A glutamate on one strand of the target stands out in this site, because both CDR1 and CDR2 of the starting nanobody (VHH) reach it. The target is a fibronectin type-III domain of the human collagen alpha-1(VII) chain.

Target sequence: PVTDLQATELPGQRVRVSWSPVPGATQYRIIVRSTQGVERTLVLPGSQTAFDLDDVQAGLSYTVRVSARVGPREGSASVLTVRREPET

Starting nanobody: QVKLQESGGGLVQPGESLTLSCAVSVRLSSNMDLGWYRQAPGKQREMVASIGYRGAIAYLDSVKGRFTVSRDNTKNTVKLQMNSLKPEDTAIYYCNARLLKTNGVTDYWGQGTQVTVSS

This is the structural model for those sequences.
């Protein structure tokens, strides 16, 4: 599975999700699901170990699942939850 | 250089709570994420929680709902409230400061504090 799954706050209500490279990975599959039920899937080349989650809305949570494909095999997903607290 | 000092670790029974605290030696700034990582014997380090200056919060899925990260910019501290502790939470917990730079990040680490949850 993917290891070292991390989140870094970026300007503009964005969050960068990153992880350690998986040896031999040809692709990474990313599934983002919000608490409103909207789901998006991204497929990245094996050379890319980060993506930016745009427009992270206050009050919503996003489950980010990342799995690596090594040749024809896809490993187990690693999962992170991202949210933004409302400003007070 | 940023120095980080953790406190609050210890030995507890399953279901109990601990609060970890971390003092940061510099004024907390808008390009600085704070967080907690852990490493159990034989496992790779993993991020447990992070909190950005403007309120972006991330949790490892297995601790969501049990752990709460918070920061106090006036006291230069970050805390991790750990509730409903389980034996699998046993690890050395490290405070982290991550400075966002134009070409990447710079990470600073504390020395770690042991949390042990008996089985």
């Amino acid at each position: 599975p993917v290891t070292d799954l991390q989140a870094t706050e970026l300007p503009g209500q964005r969050v960068r999700v990153s992880w350690s490279p998986v040896p031999g990975a040809t692709q990474y599959r990313i599934i983002v699901r919000s608490t409103q039920g909207v789901e998006r899937t991204l497929v990245l080349p094996g050379s890319q170990t980060a993506f930016d989650l745009d427009d992270v809305q206050a009050g919503l949570s996003y489950t980010v699942r990342v799995s690596a494909r090594v040749g024809p095999r896809e490993g187990s997903a690693s999962v992170l939850t991202v949210r933004r607290e409302p400003e007070t | 250089q940023v120095k980080l000092q953790e406190s609050g670790g210890g030995l507890v029974q399953p279901g109990e709570s601990l609060t970890l605290s971390c003092a940061v030696s510099v004024r907390l700034s808008s390009n600085m994420d704070l967080g907690w990582y852990r490493q159990a014997p034989g496992k790779q380090r993993e991020m447990v929680a992070s909190i950005g200056y403007r309120g972006a919060i991330a949790y490892l899925d297995s601790v969501k709902g049990r752990f709460t990260v918070s920061r106090d910019n006036t006291k230069n501290t970050v805390k991790l409230q750990m509730n409903s502790l389980k034996p699998e939470d046993t690890a050395i917990y490290y405070c982290n400061a991550r400075l966002l730079k134009t070409n990447g990040v710079t990470d600073y680490w504390g020395q770690g504090t042991q949390v042990t949850v008996s089985s």

With each chain numbered sequentially, rather than by an antibody convention, this glutamate is Glu9. The binder's backbone at Gly55, Ile57, Tyr59 and Asp61 also pairs with the target's at Glu85, Arg83, Thr81 and Val79, while CDR3 meets target Gln6, Thr8 and Leu10. All structures and outcomes are computed, with a score for the predicted interface standing in for an assay. Each variant alters the binder and is compared with the parent sequence, the best design up to that point.

## Variant 1: I57M

The CDR2 substitution I57M is far inferior by the score. Ile57 pairs with the backbone of target Arg83 and rests against Arg83 and Glu85. Methionine is more flexible and lacks the β-branch that suits an extended backbone, but the variant cannot be placed reliably, so this explanation is tentative.

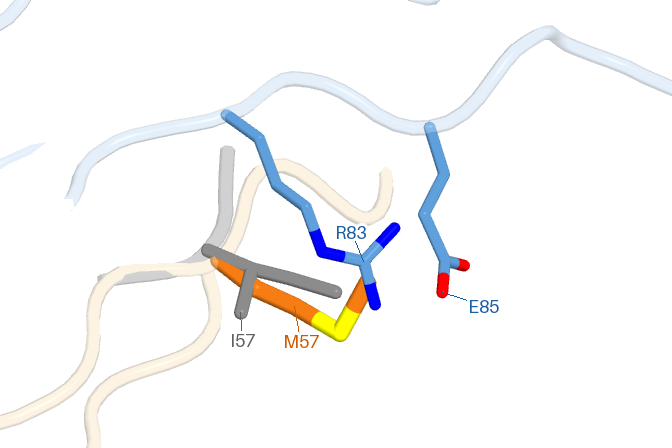
I57M overlaid on the parent pose near target Arg83 and Glu85, with the old side chain gray, the new one orange and target residues blue. Each close-up shows one of several predicted models, with close polar atoms joined by dashes; the discussion ignores those that don't recur across predictions.

## Variant 2: D33W and Y53N

With D33W in CDR1 and Y53N in CDR2, the modelled interface deteriorates sharply. Both original residues hydrogen-bond to target Glu9, Tyr53 through its own backbone. No dependable complex emerges, and the effects of the two substitutions cannot be separated.

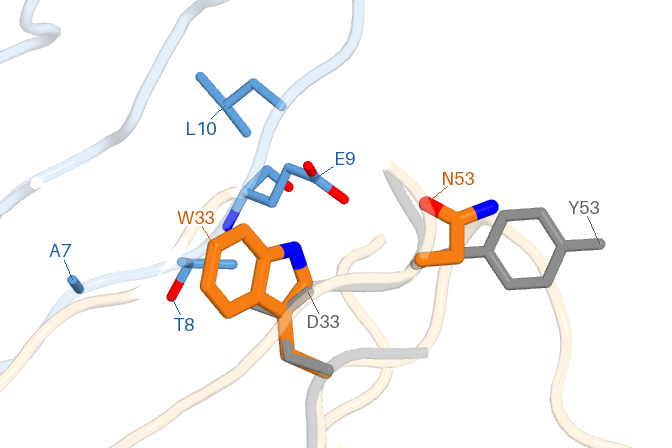
D33W and Y53N overlaid on the parent pose beside target Ala7 to Leu10.

## Variant 3: R98Q

R98Q, in CDR3, is expected to reduce affinity. Arg98 hydrogen-bonds to target Gln6 and Thr8 and lies against Thr8. The shorter glutamine may cover this strand less well, although the variant's binding mode is uncertain.

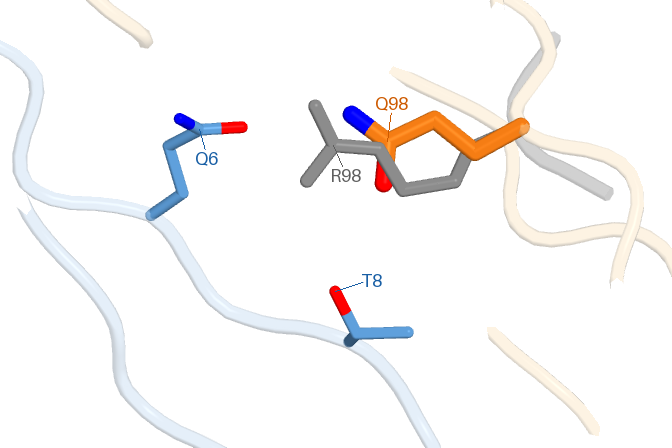
R98Q overlaid on the parent pose with target Gln6 and Thr8.

## Variant 4: D33Y

D33Y alone proves greatly inferior by the score. Binder Asp33 bonds to the backbone of target Glu9, at the cost of bringing two negative charges together. Tyrosine removes that repulsion yet yields no credible complex, suggesting that its ring is too bulky here.

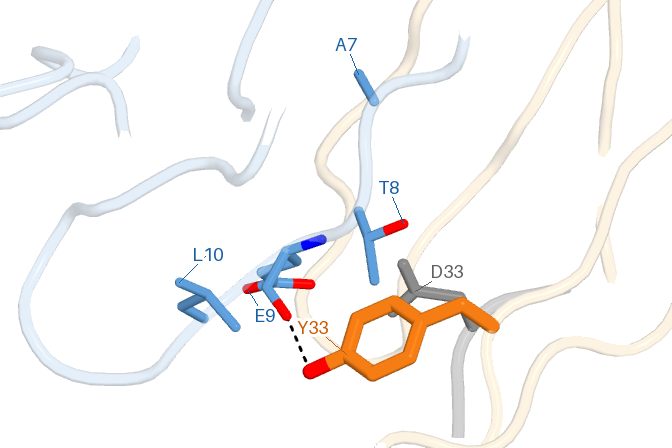
D33Y beside target Ala7, Thr8, Glu9 and Leu10.

## Variant 5: S50Y and A58W

Combining S50Y and A58W in CDR2 is expected to reduce affinity substantially. Ser50 only grazes target Ala7, as Ala58 does Ala7, Thr81 and Val82. With both rings introduced, the binder has no reliable placement; light contact need not imply spare room.

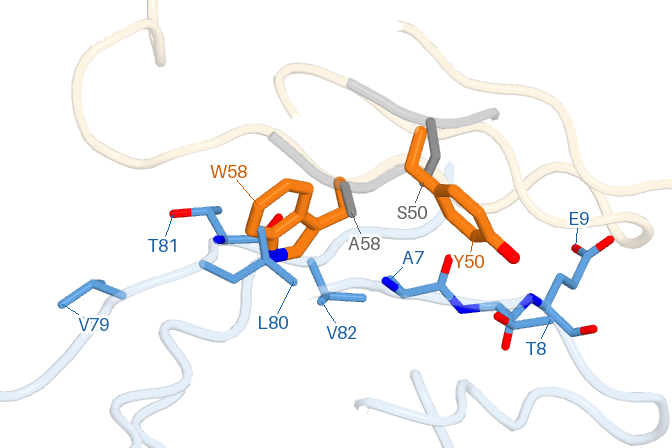
S50Y and A58W overlaid on the parent pose near target Ala7 to Glu9 and Val79 to Val82.

## Variant 6: A56I

With A56I in CDR2, the modelled interface improves greatly. Ala56 packs only against target Glu9; isoleucine keeps that contact and the backbone hydrogen bond while reaching target Gln13, Val15, Val56 and Arg84. It probably fills a partly hydrophobic pocket that alanine leaves empty.

Elsewhere, binder Arg54 gains a salt bridge to Glu9 but loses its backbone bond to Arg84. Binder Arg45 gives up its salt bridge to target Asp4, and binder Met47 its packing against target Leu80. The gains apparently outweigh these losses, and A56I enters the parent sequence.

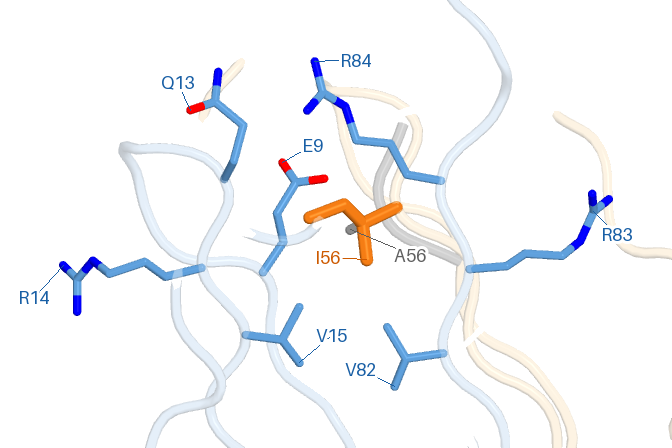
A56I among target Glu9, Gln13, Val15, Val56 and Arg84.

## Variant 7: G52L and L100I

The pair G52L (CDR2) and L100I (CDR3) is far inferior by the score. Gly52 just reaches target Glu9, and Leu100 lies against target Leu10. Crowding at the former or altered shape at the latter could be responsible, but there is no trustworthy pose to distinguish them.

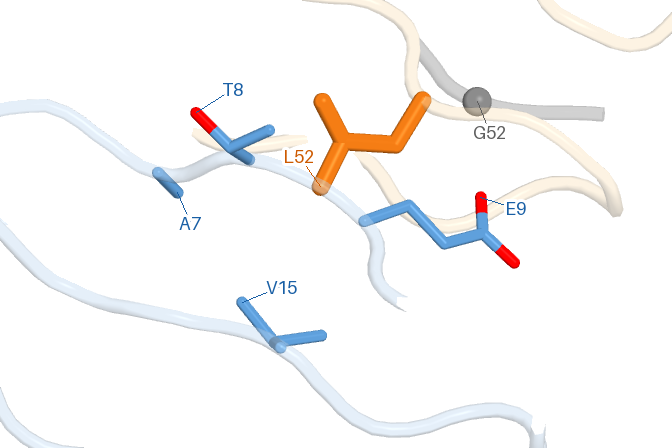
G52L near target Ala7, Thr8, Glu9 and Val15.

## Variant 8: D33N

D33N is expected to enhance affinity. Asparagine preserves the packing against target Glu9 and the hydrogen bond to its backbone, and probably helps by removing charge repulsion without adding bulk. Binder Ser50 gains a hydrogen bond to the backbone of target Ala7, while binder Arg54 loses its packing and salt bridge with Glu9. The parent sequence now carries D33N and A56I.

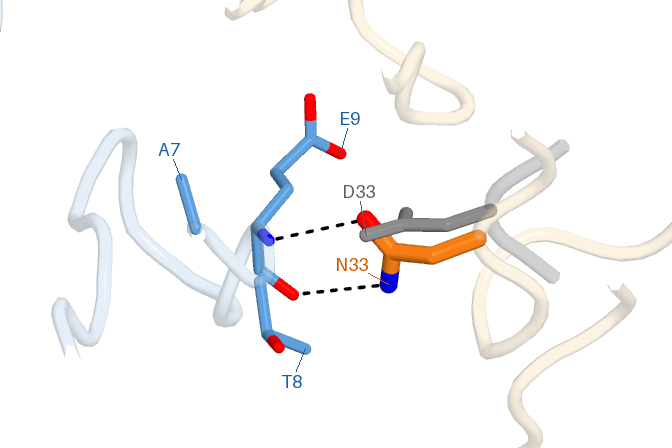
D33N beside target Ala7, Thr8 and Glu9.

## Variant 9: I57M and R98Q

When I57M and R98Q are made together, the modelled interface deteriorates. Met57 reproduces the contacts of isoleucine with target Arg83 and Glu85. Gln98 still hydrogen-bonds to target Gln6 and Thr8 but no longer packs against Thr8. That loss may contribute, though each substitution is also unfavorable alone in the starting design.

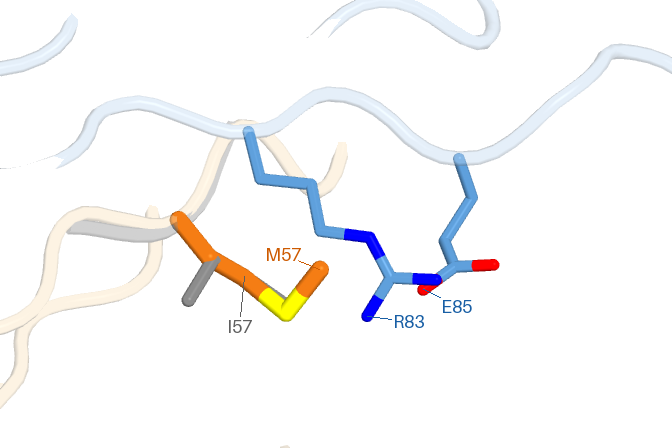
I57M against target Arg83 and Glu85.

## Variant 10: I56Y

I56Y is inferior by the score. Tyrosine retains the contacts of isoleucine and adds a hydrogen bond to the backbone of target Gln13, so the contacts do not explain the decline. A flat, polar ring may fit the pocket less well.

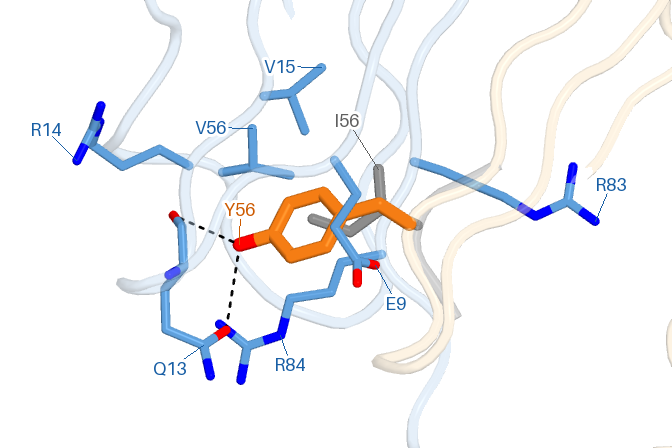
I56Y among target Glu9, Gln13, Val15, Val56 and Arg84.

## Variant 11: I56W

For I56W, a large reduction in affinity is expected. Tryptophan extends the packing to target Val82 and Arg83 but loses the backbone hydrogen bond to Glu9. New packing of binder Met47 against target Leu80, and binder Arg54 against Glu9, does not compensate. The indole plausibly overfills the pocket and displaces the loop.

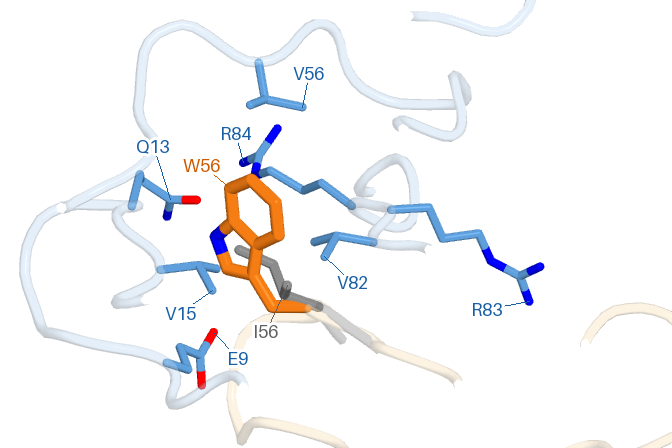
I56W among target Glu9, Gln13, Val15, Val56 and Val82 to Arg84.

## Variant 12: R54H

R54H, in CDR2, leaves the score essentially unchanged and is not retained. Histidine keeps the backbone hydrogen bond to target Glu9, which requires no particular side chain, and its added packing against Glu9 brings no evident benefit.

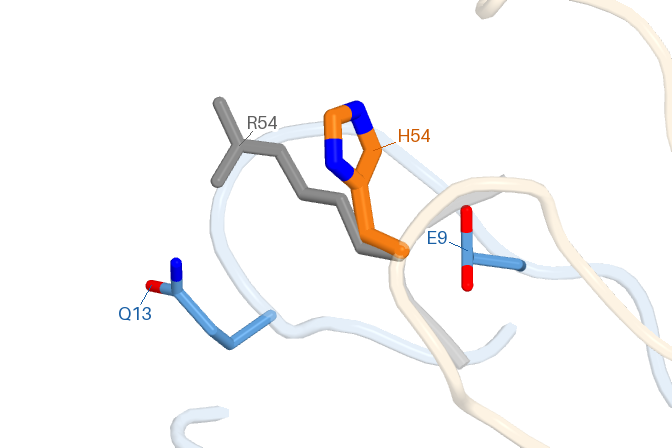
R54H near target Glu9 and Gln13.

## Variant 13: G52Q and I57Q

Under G52Q and I57Q, the modelled interface deteriorates severely, leaving no well-defined complex. One glutamine adds bulk where Gly52 skims target Glu9; the other replaces the branched side chain lying along target Arg83 and Glu85. Either could account for the loss.

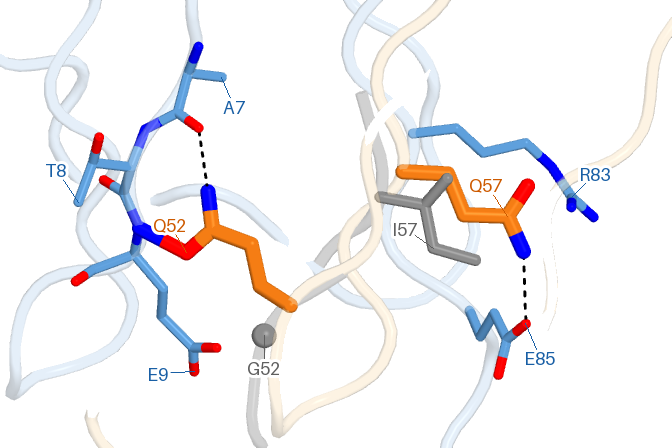
G52Q and I57Q with target Ala7 to Glu9, Arg83 and Glu85.

## Variant 14: I56E and L100F

I56E with L100F is expected to reduce affinity greatly, and the binder cannot be positioned with confidence. Glutamate would put a negative charge beside target Glu9 and the valines that Ile56 covers, while phenylalanine enlarges the residue facing target Leu10. The charge is a plausible cause, but is not tested alone.

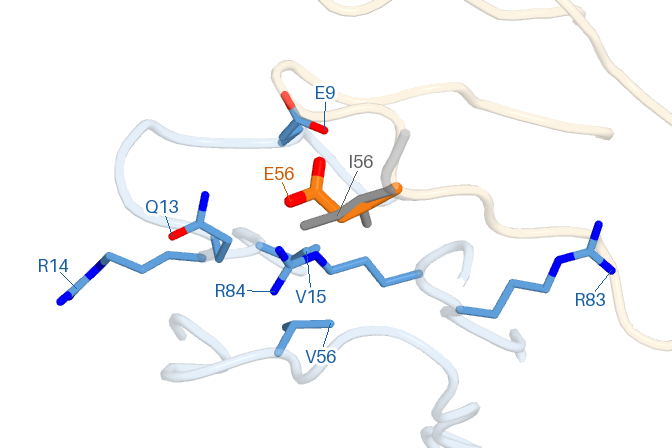
I56E overlaid on the parent pose among target Glu9, Gln13, Val15, Val56 and Arg84.

## Variant 15: R54G and I57V

Together, R54G and I57V are superior by the score. Gly54 keeps the backbone bond to target Glu9, and Val57 keeps both backbone pairing and packing with target Arg83. Packing against target Glu85 disappears, as does the backbone bond from binder Tyr53 to Glu9, so contacts do not account for the gain. Glycine may relax the loop while valine preserves β-branching, but neither can be credited separately. Both join the parent sequence.

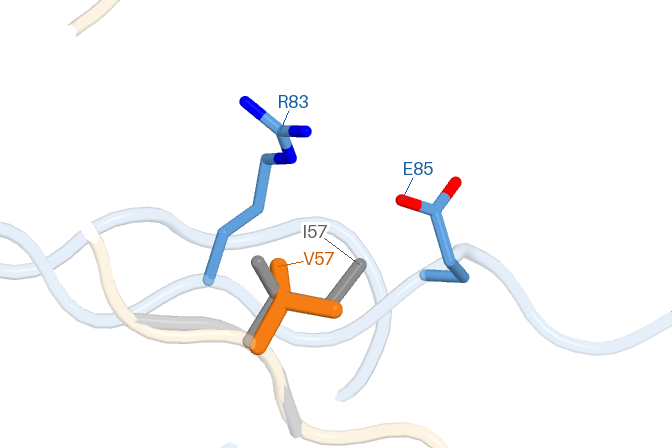
I57V beside target Arg83 and Glu85.

## Variant 16: A58G and R98S

A58G and R98S make the modelled interface deteriorate markedly. In the parent sequence, Ala58 rests on target Val82 and Arg98 engages target Gln6 and Thr8. Shortening both presumably weakens support on separate strands, though no reliable structure confirms this.

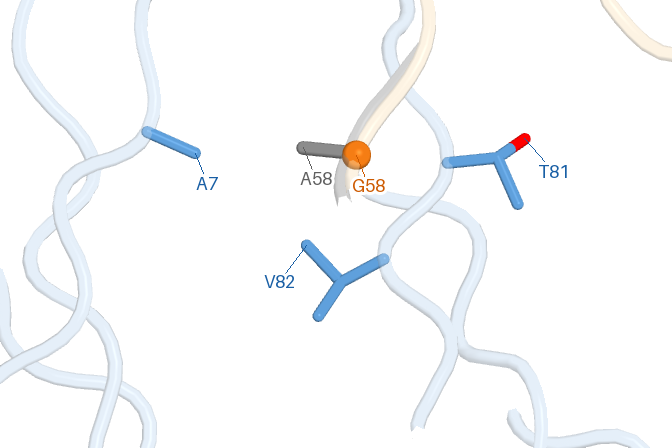
A58G overlaid on the parent pose near target Ala7, Thr81 and Val82.

## Variant 17: N33Y and R98Q

The combination of N33Y and R98Q is far inferior by the score and gives no convincing pose. Asn33 fits against target Thr8 and Glu9 and bonds to the Glu9 backbone, while Arg98 also covers Thr8. The result agrees with the earlier losses from tyrosine and glutamine at these positions.

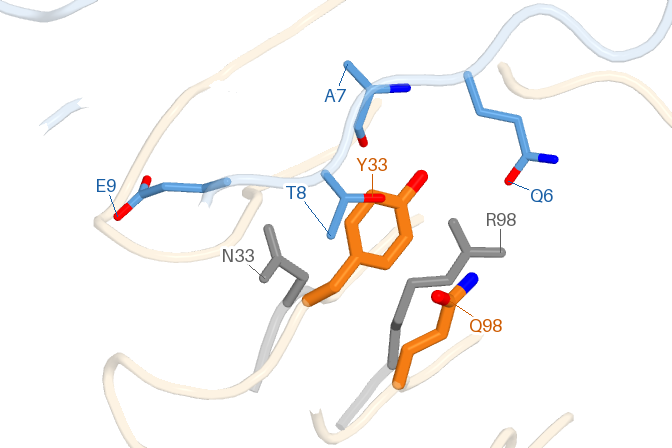
N33Y and R98Q overlaid on the parent pose along target Gln6 to Glu9.

## Variant 18: G55D

G55D, in CDR2, is expected to leave affinity about the same and is not adopted. Gly55 now only brushes target Glu9 and Arg83 to Glu85. Aspartate stays similarly peripheral to Glu9 and Arg83, which may be why its charge matters little.

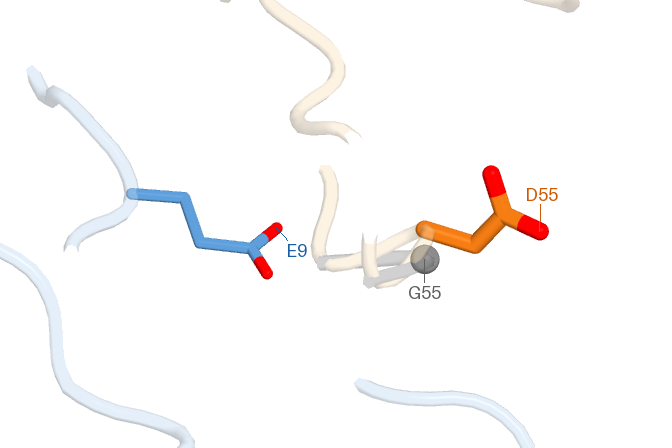
G55D near target Glu9.

## Variant 19: Y59T

With Y59T in CDR2, the modelled interface holds steady, and the parent sequence is kept. Threonine makes the same backbone pairing with target Thr81, suggesting that the tyrosine ring contributes little.

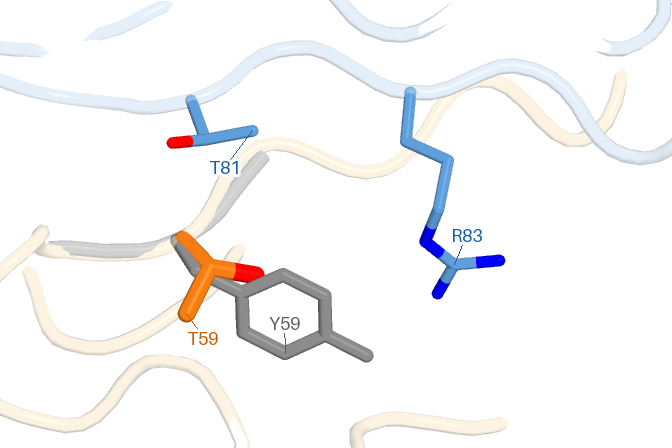
Y59T beside target Thr81 and Arg83.

## What the predictions favor

The best design carries D33N, R54G, A56I and I57V. It is far superior to the start by the score, and its interface is predicted with confidence.

Final sequence: QVKLQESGGGLVQPGESLTLSCAVSVRLSSNMNLGWYRQAPGKQREMVASIGYGGIVAYLDSVKGRFTVSRDNTKNTVKLQMNSLKPEDTAIYYCNARLLKTNGVTDYWGQGTQVTVSS

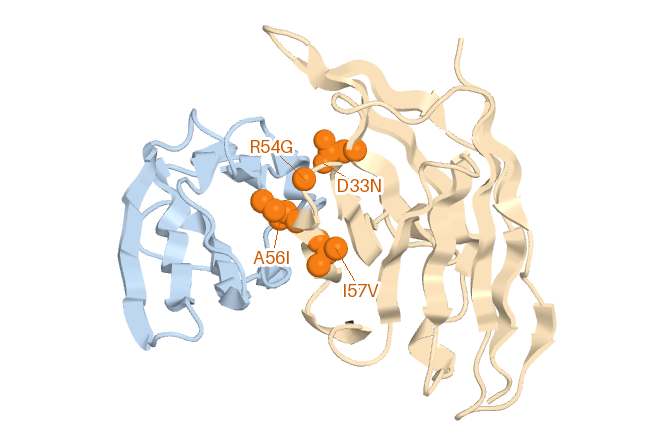
The final complex, with the target pale blue, the binder pale orange and side chains that differ from the start as orange spheres.

The predictions favor a binder that pairs its backbone at positions 57, 59 and 61 with target Arg83, Thr81 and Val79, and fits closely around target Glu9. The clearest gain comes from a branched aliphatic residue, isoleucine, at binder position 56, facing target Val15 and Val56. Position 33 is best served by small, neutral asparagine, position 57 by β-branched valine or isoleucine, and position 98 by arginine spanning target Gln6 and Thr8. Binder Tyr37, Gln44, Met47, Lys64 and Leu100 add contacts whose individual importance is untested, while positions 54, 55 and 59 tolerate the substitutions tried.

The predictions disfavor aromatic rings at binder positions 33 and 56, a negative charge at 33, methionine at 57 and a shorter side chain at 98. On the weaker evidence of paired substitutions, they also argue for avoiding an acid at 56 and for keeping Ser50, Gly52 and Ala58 as they are.